Substitutions in a nanobody against an aphid Myb/SANT-like protein

The target is a putative alcohol dehydrogenase transcription factor Myb/SANT-like protein from Aphidini, possibly a single domain of it.

Target sequence: MSSSKKEWTIDETHKLISDYENNPCLWNPKDIKYKDKLARGEAVRQLAVSFNTSECEIQRKLYGLRNQHAGETRKEKITRTGQGADEMYKSKWIYFESLKFLSTEGNVGRKL

Starting nanobody, numbered sequentially rather than by an antibody scheme: EVQLVESGGGLVQAGGSLRLSCVASGISSSAFMTAWYRQPPGNERDWVATIVNENTAAADSVKGRFTVSRDNAKNTLYLQMNSLEPEDTATYYCWDHRQSIWGQGTLVTVSS

Modelled complex:
């Protein structure tokens, strides 16, 4: 049984994040299709086809991006309450700003 | 008010071929048809094939027999169906990913 992970370049990851943002049923609990199994399935399938990879690999990659973003967001919130502006933690993770849409709703979405 | 219109369905004998088309009615730059689904009589809607850019994928049951393609100049999605079997009898729907909407469907009946 093959267990293959795609090698994601920086450019491919930025494209994935952009496409993810354009599929709000996958991350926005207020989206009308958020609980729509068919719409969510087609969104993941479209991403998998776009990147010539499996749906499982798309789900793995998005899960990892969400987890890292949540961790970076928590670090920034913790230091904001306890320090002056010039001592605040600022994420150095290259994808943090492009994933900002995950924080705009203030909600942690469910796993894909 | 974008509507997706499938055409090309009909009655065909087993082993035959049909080509389905899907266009958006009205002028909308946001229409983006990427996938075909089908609903056999008395069953749920099943995925058939998806195209994103130049990449395609198809369900195992139709792989090698059905080919999805897209003419961007005409904003038209196609499904070429070859070697049709009675199990392919269904109403075929196209899917607009950007708007998360379905077409009205076109009936394909394959007789033995």
């Amino acid at each position: 049984m093959s267990s293959s992970k795609k090698e994601w370049t920086i450019d491919e990851t930025h494209k994935l994040i952009s496409d993810y943002e354009n599929n709000p049923c996958l991350w926005n609990p207020k989206d009308i299709k958020y609980k729509d199994k068919l719409a969510r399935g087609e969104a993941v399938r479209q991403l998998a086809v776009s990147f010539n990879t499996s749906e499982c690999e798309i789900q793995r990659k998005l899960y990892g991006l969400r987890n890292q973003h949540a961790g970076e967001t928590r670090k920034e919130k913790i230091t904001r309450t306890g320090q002056g502006a010039d001592e605040m933690y600022k994420s150095k993770w290259i994808y943090f700003e492009s994933l900002k849409f995950l924080s705009t709703e203030g909600n942690v979405g469910r796993k894909l | 008010e974008v509507q997706l219109v499938e055409s090309g369905g009909g009655l065909v004998q087993a082993g035959g071929s049909l080509r389905l088309s899907c266009v958006a009615s009205g002028i909308s730059s946001s229409a983006f048809m990427t996938a075909w689904y089908r609903q056999p009589p008395g069953n749920e809607r099943d995925w058939v094939a998806t195209i994103v850019n130049e990449n395609t994928a198809a369900a195992d049951s139709v792989k090698g027999r059905f080919t999805v393609s897209r003419d961007n100049a005409k904003n038209t999605l196609y499904l070429q169906m070859n070697s049709l079997e009675p199990e392919d009898t269904a109403t075929y729907y196209c899917w607009d990913h950007r708007q998360s909407i379905w077409g009205q469907g076109t009936l394909v009946t394959v007789s033995s």

All structures and effects on binding described here are computed predictions, not experimental measurements.

1. What does V52N/N55V, in CDR2, do to the starting nanobody? Prediction: Affinity is expected to fall sharply. At the start, binder V52 rests against target Q46, V49 and S50, while binder N55 hydrogen-bonds to the backbone of target V49 and S50. A valine side chain cannot make such bonds, but the variant has no reliable docked structure, so the cause is uncertain. The starting design remains the baseline.

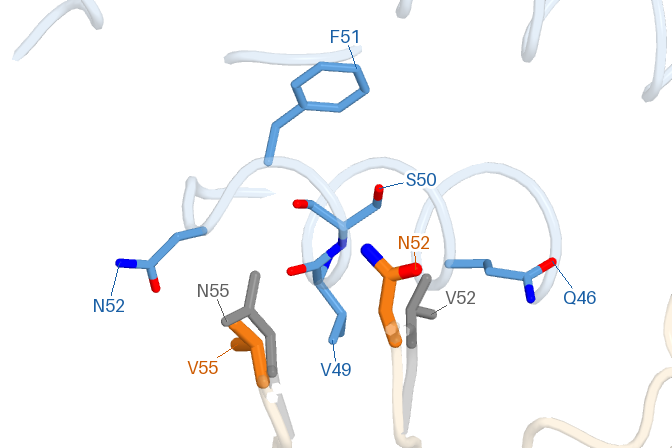
V52N/N55V is laid onto the earlier design's pose beside target Q46, V49 and S50, with old side chains in gray, new ones in orange and target residues in blue. Each close-up shows one of several predicted models, with close polar atoms joined by dashes; a bond that most other predictions lack is treated as absent in the text.

2. What if V52N is paired with S100M, in CDR3? Prediction: The pair ranks better and becomes the baseline. Binder N52 keeps valine's contacts and adds hydrogen bonds to target Q46, including its backbone. Binder M100 reaches target C25 as well as K33, which the shorter serine already touched. Either substitution could supply the gain. Since asparagine is acceptable at 52 here, N55V becomes the likelier cause of the first result.

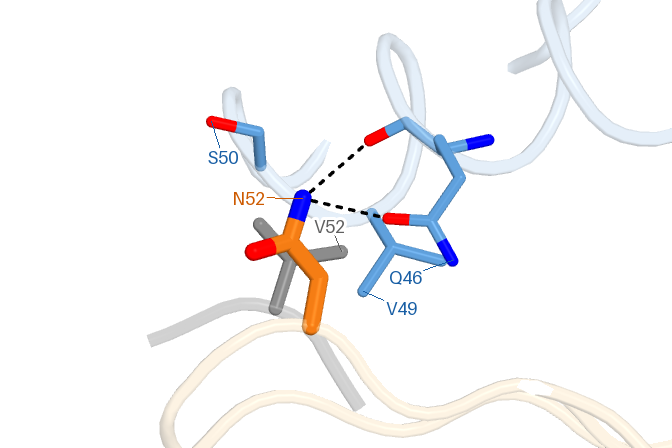
V52N is shown with target Q46, V49 and S50.

3. How does T34S/I51V, in CDR1 and CDR2, compare? Prediction: Predicted affinity is about the same, and the baseline stays. Each substitution removes a methyl group. Binder S34 hydrogen-bonds to target Q46, which threonine only brushed, while V51 loses the backbone hydrogen bond that I51 made to that same glutamine. The gain and loss may cancel.

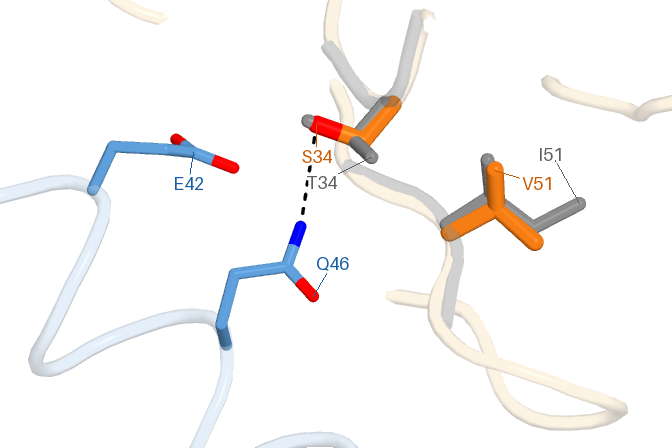
T34S/I51V is shown with target E42 and Q46.

4. What is the effect of H97W/M100H in CDR3? Prediction: The variant scores far below the baseline and is set aside. Binder H97 hydrogen-bonds to target N23 and fits against E42, A43 and Q46. The bulkier tryptophan touches target N23, Q46 and L47 but loses that bond. Binder H100 trades methionine's packing for a backbone hydrogen bond to target K33. Binder N52 also loses its bond to the target Q46 backbone, and binder W95 leaves target A39, suggesting a disturbance beyond the substituted sites.

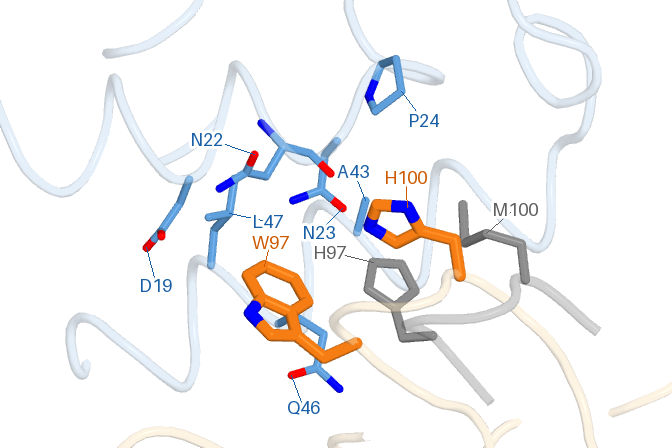
H97W/M100H is shown with target residues including N23, A43, Q46 and L47.

5. How does T50F/N52V fare in CDR2? Prediction: It ranks much worse, with no dependable binding pose, and is dropped. Binder T50 hydrogen-bonds to target E42 and lies against E42 and R45. Phenylalanine has no hydroxyl and needs far more room, while valine at 52 gives up the side-chain bonds to target Q46. Because the starting design docks with V52, T50F is the stronger suspect.

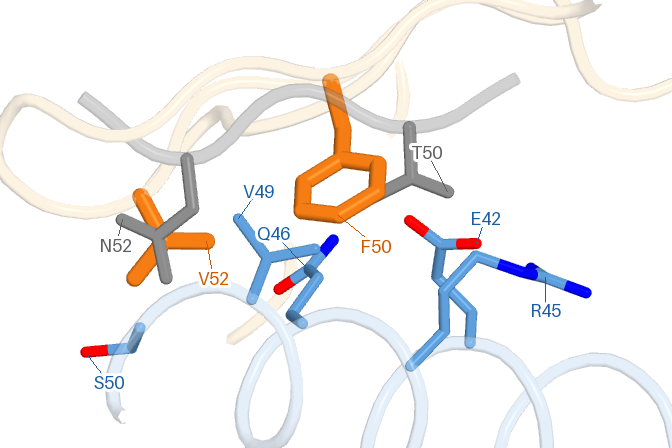
T50F/N52V is shown with target E42, R45, Q46, V49 and S50.

6. What follows from A35Y/T50D, in CDR1 and CDR2? Prediction: Predicted affinity decreases steeply, so the baseline is unchanged. Binder A35 and T50 both lie by target E42. Aspartate would put a negative charge beside that glutamate in place of a hydrogen-bond donor, and tyrosine may crowd the space alanine occupies. With no trustworthy pose, both explanations remain inferences.

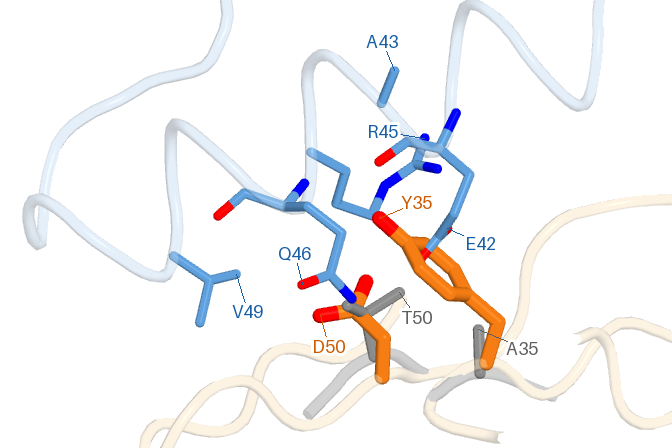
A35Y/T50D is laid onto the earlier design's pose near target E42, R45 and Q46.

7. What about N55G/R98K, in CDR2 and CDR3? Prediction: This pair is expected to enhance affinity and is carried forward. Binder G55 only grazes target V49, giving up asparagine's packing and backbone hydrogen bond there. However, binder N52 swaps packing against target S50 for a hydrogen bond, and binder E54 now both touches and bonds to that serine. Binder M100 loses target C25, and neither arginine nor lysine at 98 holds a steady target contact. Glycine's backbone freedom may let CDR2 settle better, though R98K could also contribute.

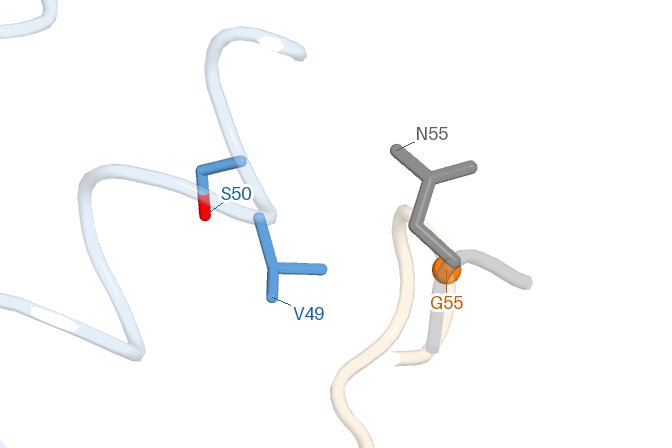
N55G is shown with target V49 and S50.

8. How does the new baseline respond to I51V/N52G in CDR2? Prediction: Predicted affinity is much lower, and neither substitution is kept. Glycine removes the amide with which binder N52 bonds to target Q46 and S50, leaving only faint contact with Q46 and V49. Binder E54 also lets go of target S50. Gains elsewhere, including backbone hydrogen bonds from binder V51 to target Q46 and from binder M100 to target K33, apparently cannot compensate.

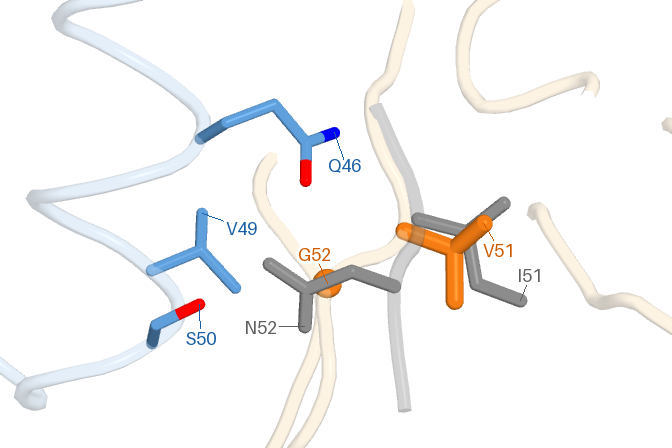
I51V/N52G is shown with target Q46, V49 and S50.

9. And what of I51V/N52S? Prediction: The variant ranks far worse and is discarded. Serine is polar but shorter than asparagine, and binder S52 merely skims target Q46, V49 and S50 without hydrogen bonds. Binder V51 again makes a backbone bond to target Q46. As I51V was part of a neutral pair in trial 3, this trial and the previous one suggest that position 52 needs asparagine's reach and amide.

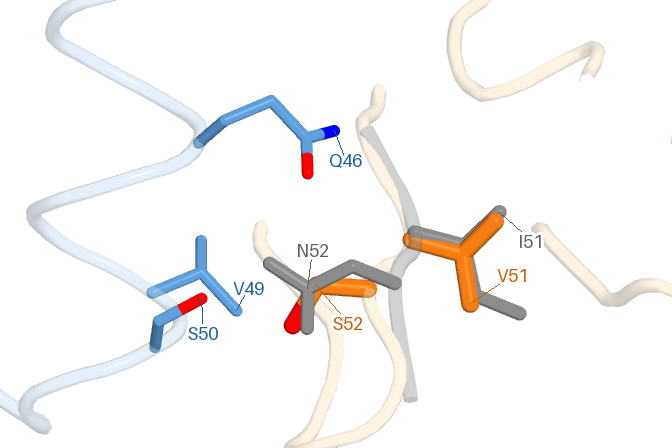
I51V/N52S is shown with target Q46, V49 and S50.

10. What happens with T56P/A57T, further along CDR2? Prediction: The pair is expected to reduce affinity greatly, and the baseline stands. Both original residues lightly touch target V49. Binder T57 packs more closely there, but P56 has no lasting contact. Binder E54 loses its hydrogen bond to target S50, although binder T34 gains one to target Q46. Proline may constrain the loop unfavorably, but these mixed contact changes do not explain so large a drop.

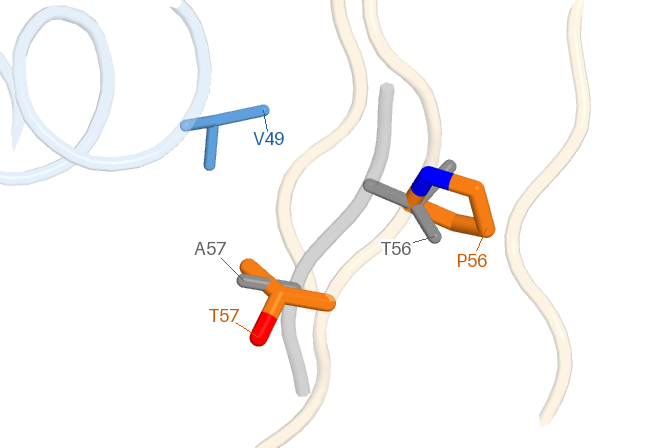
T56P/A57T is shown with target V49.

11. Where does E54F/M100I, in CDR2 and CDR3, rank? Prediction: It scores well below the baseline and is not adopted. Binder F54 still lies against target S50 but cannot form glutamate's hydrogen bond, and I100 still touches target K33. Farther away, framework contacts disappear: binder Y37 no longer packs against target L38 and E42, and binder R45 leaves target L38. The nanobody may be seated differently, though which substitution is responsible is unclear.

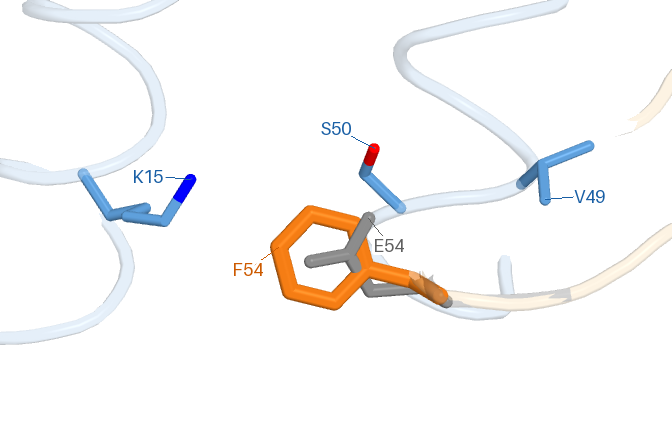
E54F is shown with target K15, V49 and S50.

12. What does I51H/T56Y do in CDR2? Prediction: Predicted affinity decreases markedly, leaving the baseline in place. Binder H51 gains a backbone hydrogen bond to target Q46, while Y56, for all its size, only brushes target V49 as threonine did. Binder E54 loses its bond to target S50, and binder Y37 and R45 lose packing against target E42 and L38, respectively. The rings may distort the loop enough to outweigh the contacts gained.

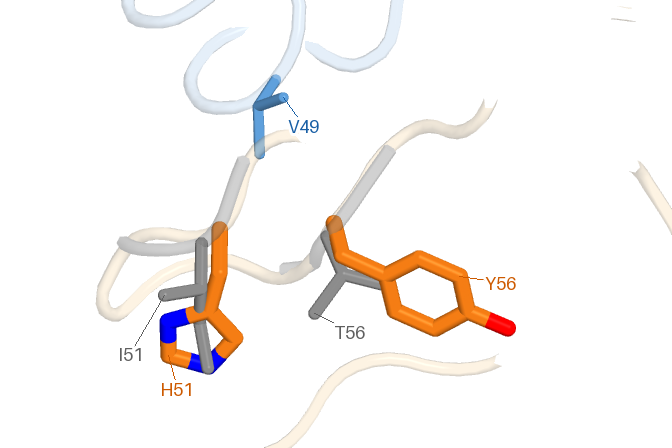
I51H/T56Y is shown with target V49.

13. What is the result of A35P/W95F, in CDR1 and CDR3? Prediction: It ranks much worse and is not retained. Binder W95 covers target A39 and E42, whereas the smaller phenylalanine meets L38 instead. Binder P35 presses closer to target E42, but binder Y37 loses its packing there and its hydrogen bond to target R45. New contacts, including a salt bridge between binder E54 and target K15, seem a poor exchange for this central cluster.

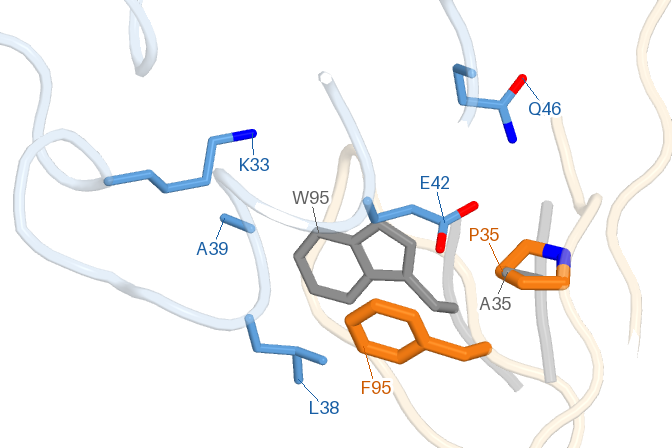
A35P/W95F is shown with target K33, L38, A39, E42 and Q46.

14. How does M33L/A35L fare in CDR1? Prediction: Predicted affinity is far lower, and the baseline is kept. Binder M33 has no steady target contact and A35 only grazes target E42, yet the variant cannot be docked with confidence. Lost contacts therefore explain little. As with tyrosine and proline, leucine at 35 may not fit a space suited to alanine, although each was tried alongside another substitution.

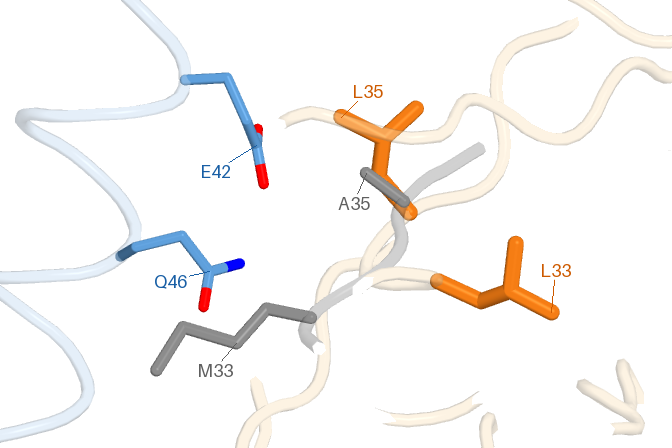
M33L/A35L is shown with target E42 and Q46.

15. What comes of M33E/T50R, in CDR1 and CDR2? Prediction: The pair is expected to reduce affinity severely and is dropped. No reliable pose emerges. Arginine at binder position 50 could in principle pair with target E42, but it is much longer than threonine and would also approach the positive target R45. Together with the phenylalanine and aspartate variants, this suggests a preference for a small, neutral hydroxyl side chain. The new charge at binder position 33 may also matter.

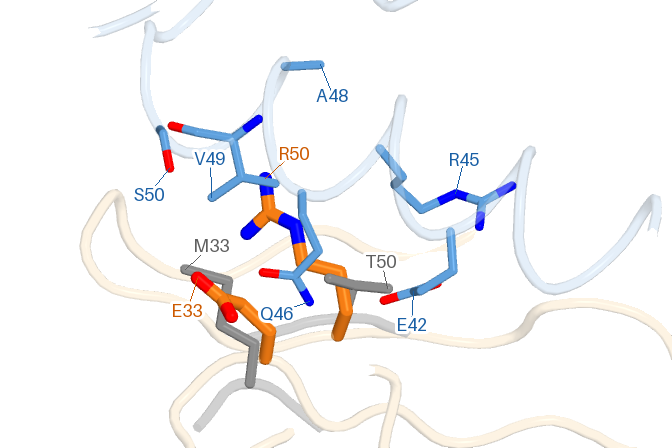
M33E/T50R is laid onto the earlier design's pose near target E42, R45, Q46 and V49.

16. What is the effect of T34G/E54Y, in CDR1 and CDR2? Prediction: Predicted affinity increases, and the variant becomes the baseline. Binder G34 makes a backbone hydrogen bond to target Q46, where threonine had only a glancing contact, perhaps because removing the side chain allows a closer approach. Binder Y54 rests against target S50 without glutamate's hydrogen bond. Neither substitution is isolated, but the result suggests that losing this bond does not alone explain trial 11.

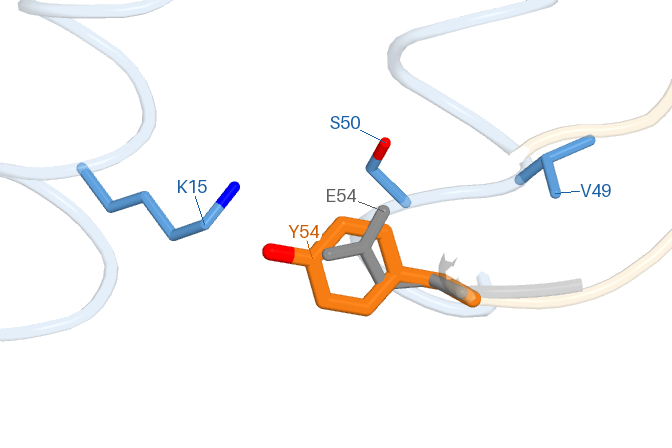
E54Y is shown with target K15, V49 and S50.

17. How does I51V/Y54W in CDR2 compare? Prediction: It ranks about level with the baseline, which is retained. Binder V51 touches target Q46 as lightly as isoleucine does, and W54 lies against target S50 as tyrosine does. The larger ring appears to be accommodated without adding a useful contact.

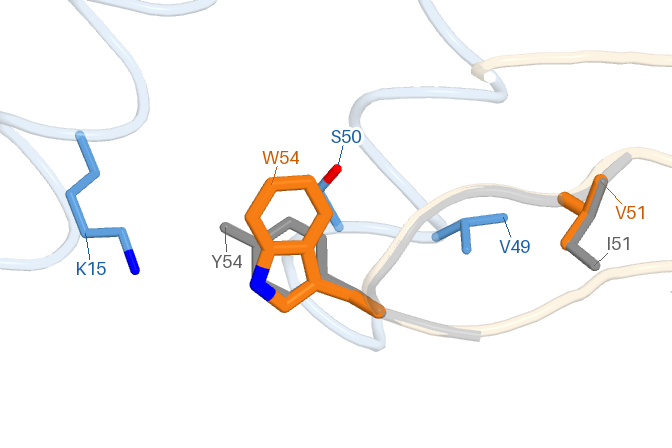
I51V/Y54W is shown with target K15, V49 and S50.

The best design comes from trial 16 and carries T34G/V52N/E54Y/N55G/R98K/S100M. It ranks far better than the starting nanobody, and its interface is predicted with confidence.

Final nanobody sequence: EVQLVESGGGLVQAGGSLRLSCVASGISSSAFMGAWYRQPPGNERDWVATINNYGTAAADSVKGRFTVSRDNAKNTLYLQMNSLEPEDTATYYCWDHKQMIWGQGTLVTVSS

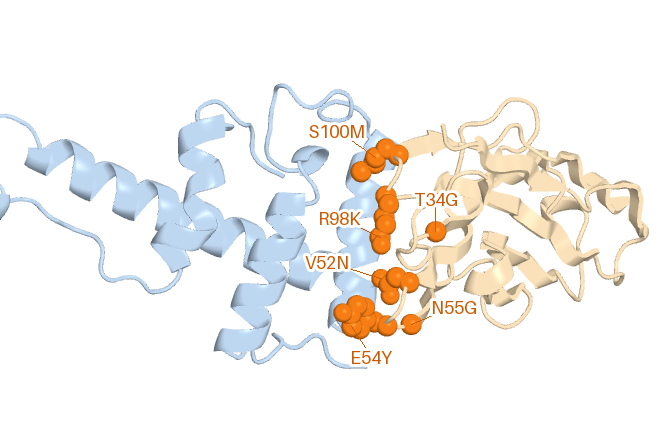
The whole final complex is shown with the target in pale blue, the binder in pale orange and the side chains that differ from the start as orange spheres.

What does this target want from a binder? The predictions favor covering its helical surface from L38 to S50, with hydrogen bonds centered on E42 and Q46. Binder T50 offers a compact hydroxyl to target E42, and framework Y37 bonds to target E42 and R45. Target Q46 is met by the backbone of binder G34 and by binder N52, whose amide also reaches target S50.

Around these bonds, the favored design packs aromatic side chains: binder W95 against target A39 and E42, W47 against target R45, W102 against target L38, and tyrosine or tryptophan at 54 against target S50. Binder H97 and M100 extend the interface to the target's loop residues N23 and K33, with the histidine supplying a hydrogen bond.

The predictions also favor alanine at binder position 35 and glycine at 55. They argue against bulk or charge at 50, shortening N52, proline at 35 or 56, and changes that displace Y37, W95 or H97. Because substitutions came in pairs, these single-position preferences are inferences. Several poorly ranked variants gain contacts, so a new contact seems worthwhile only when the central ones survive.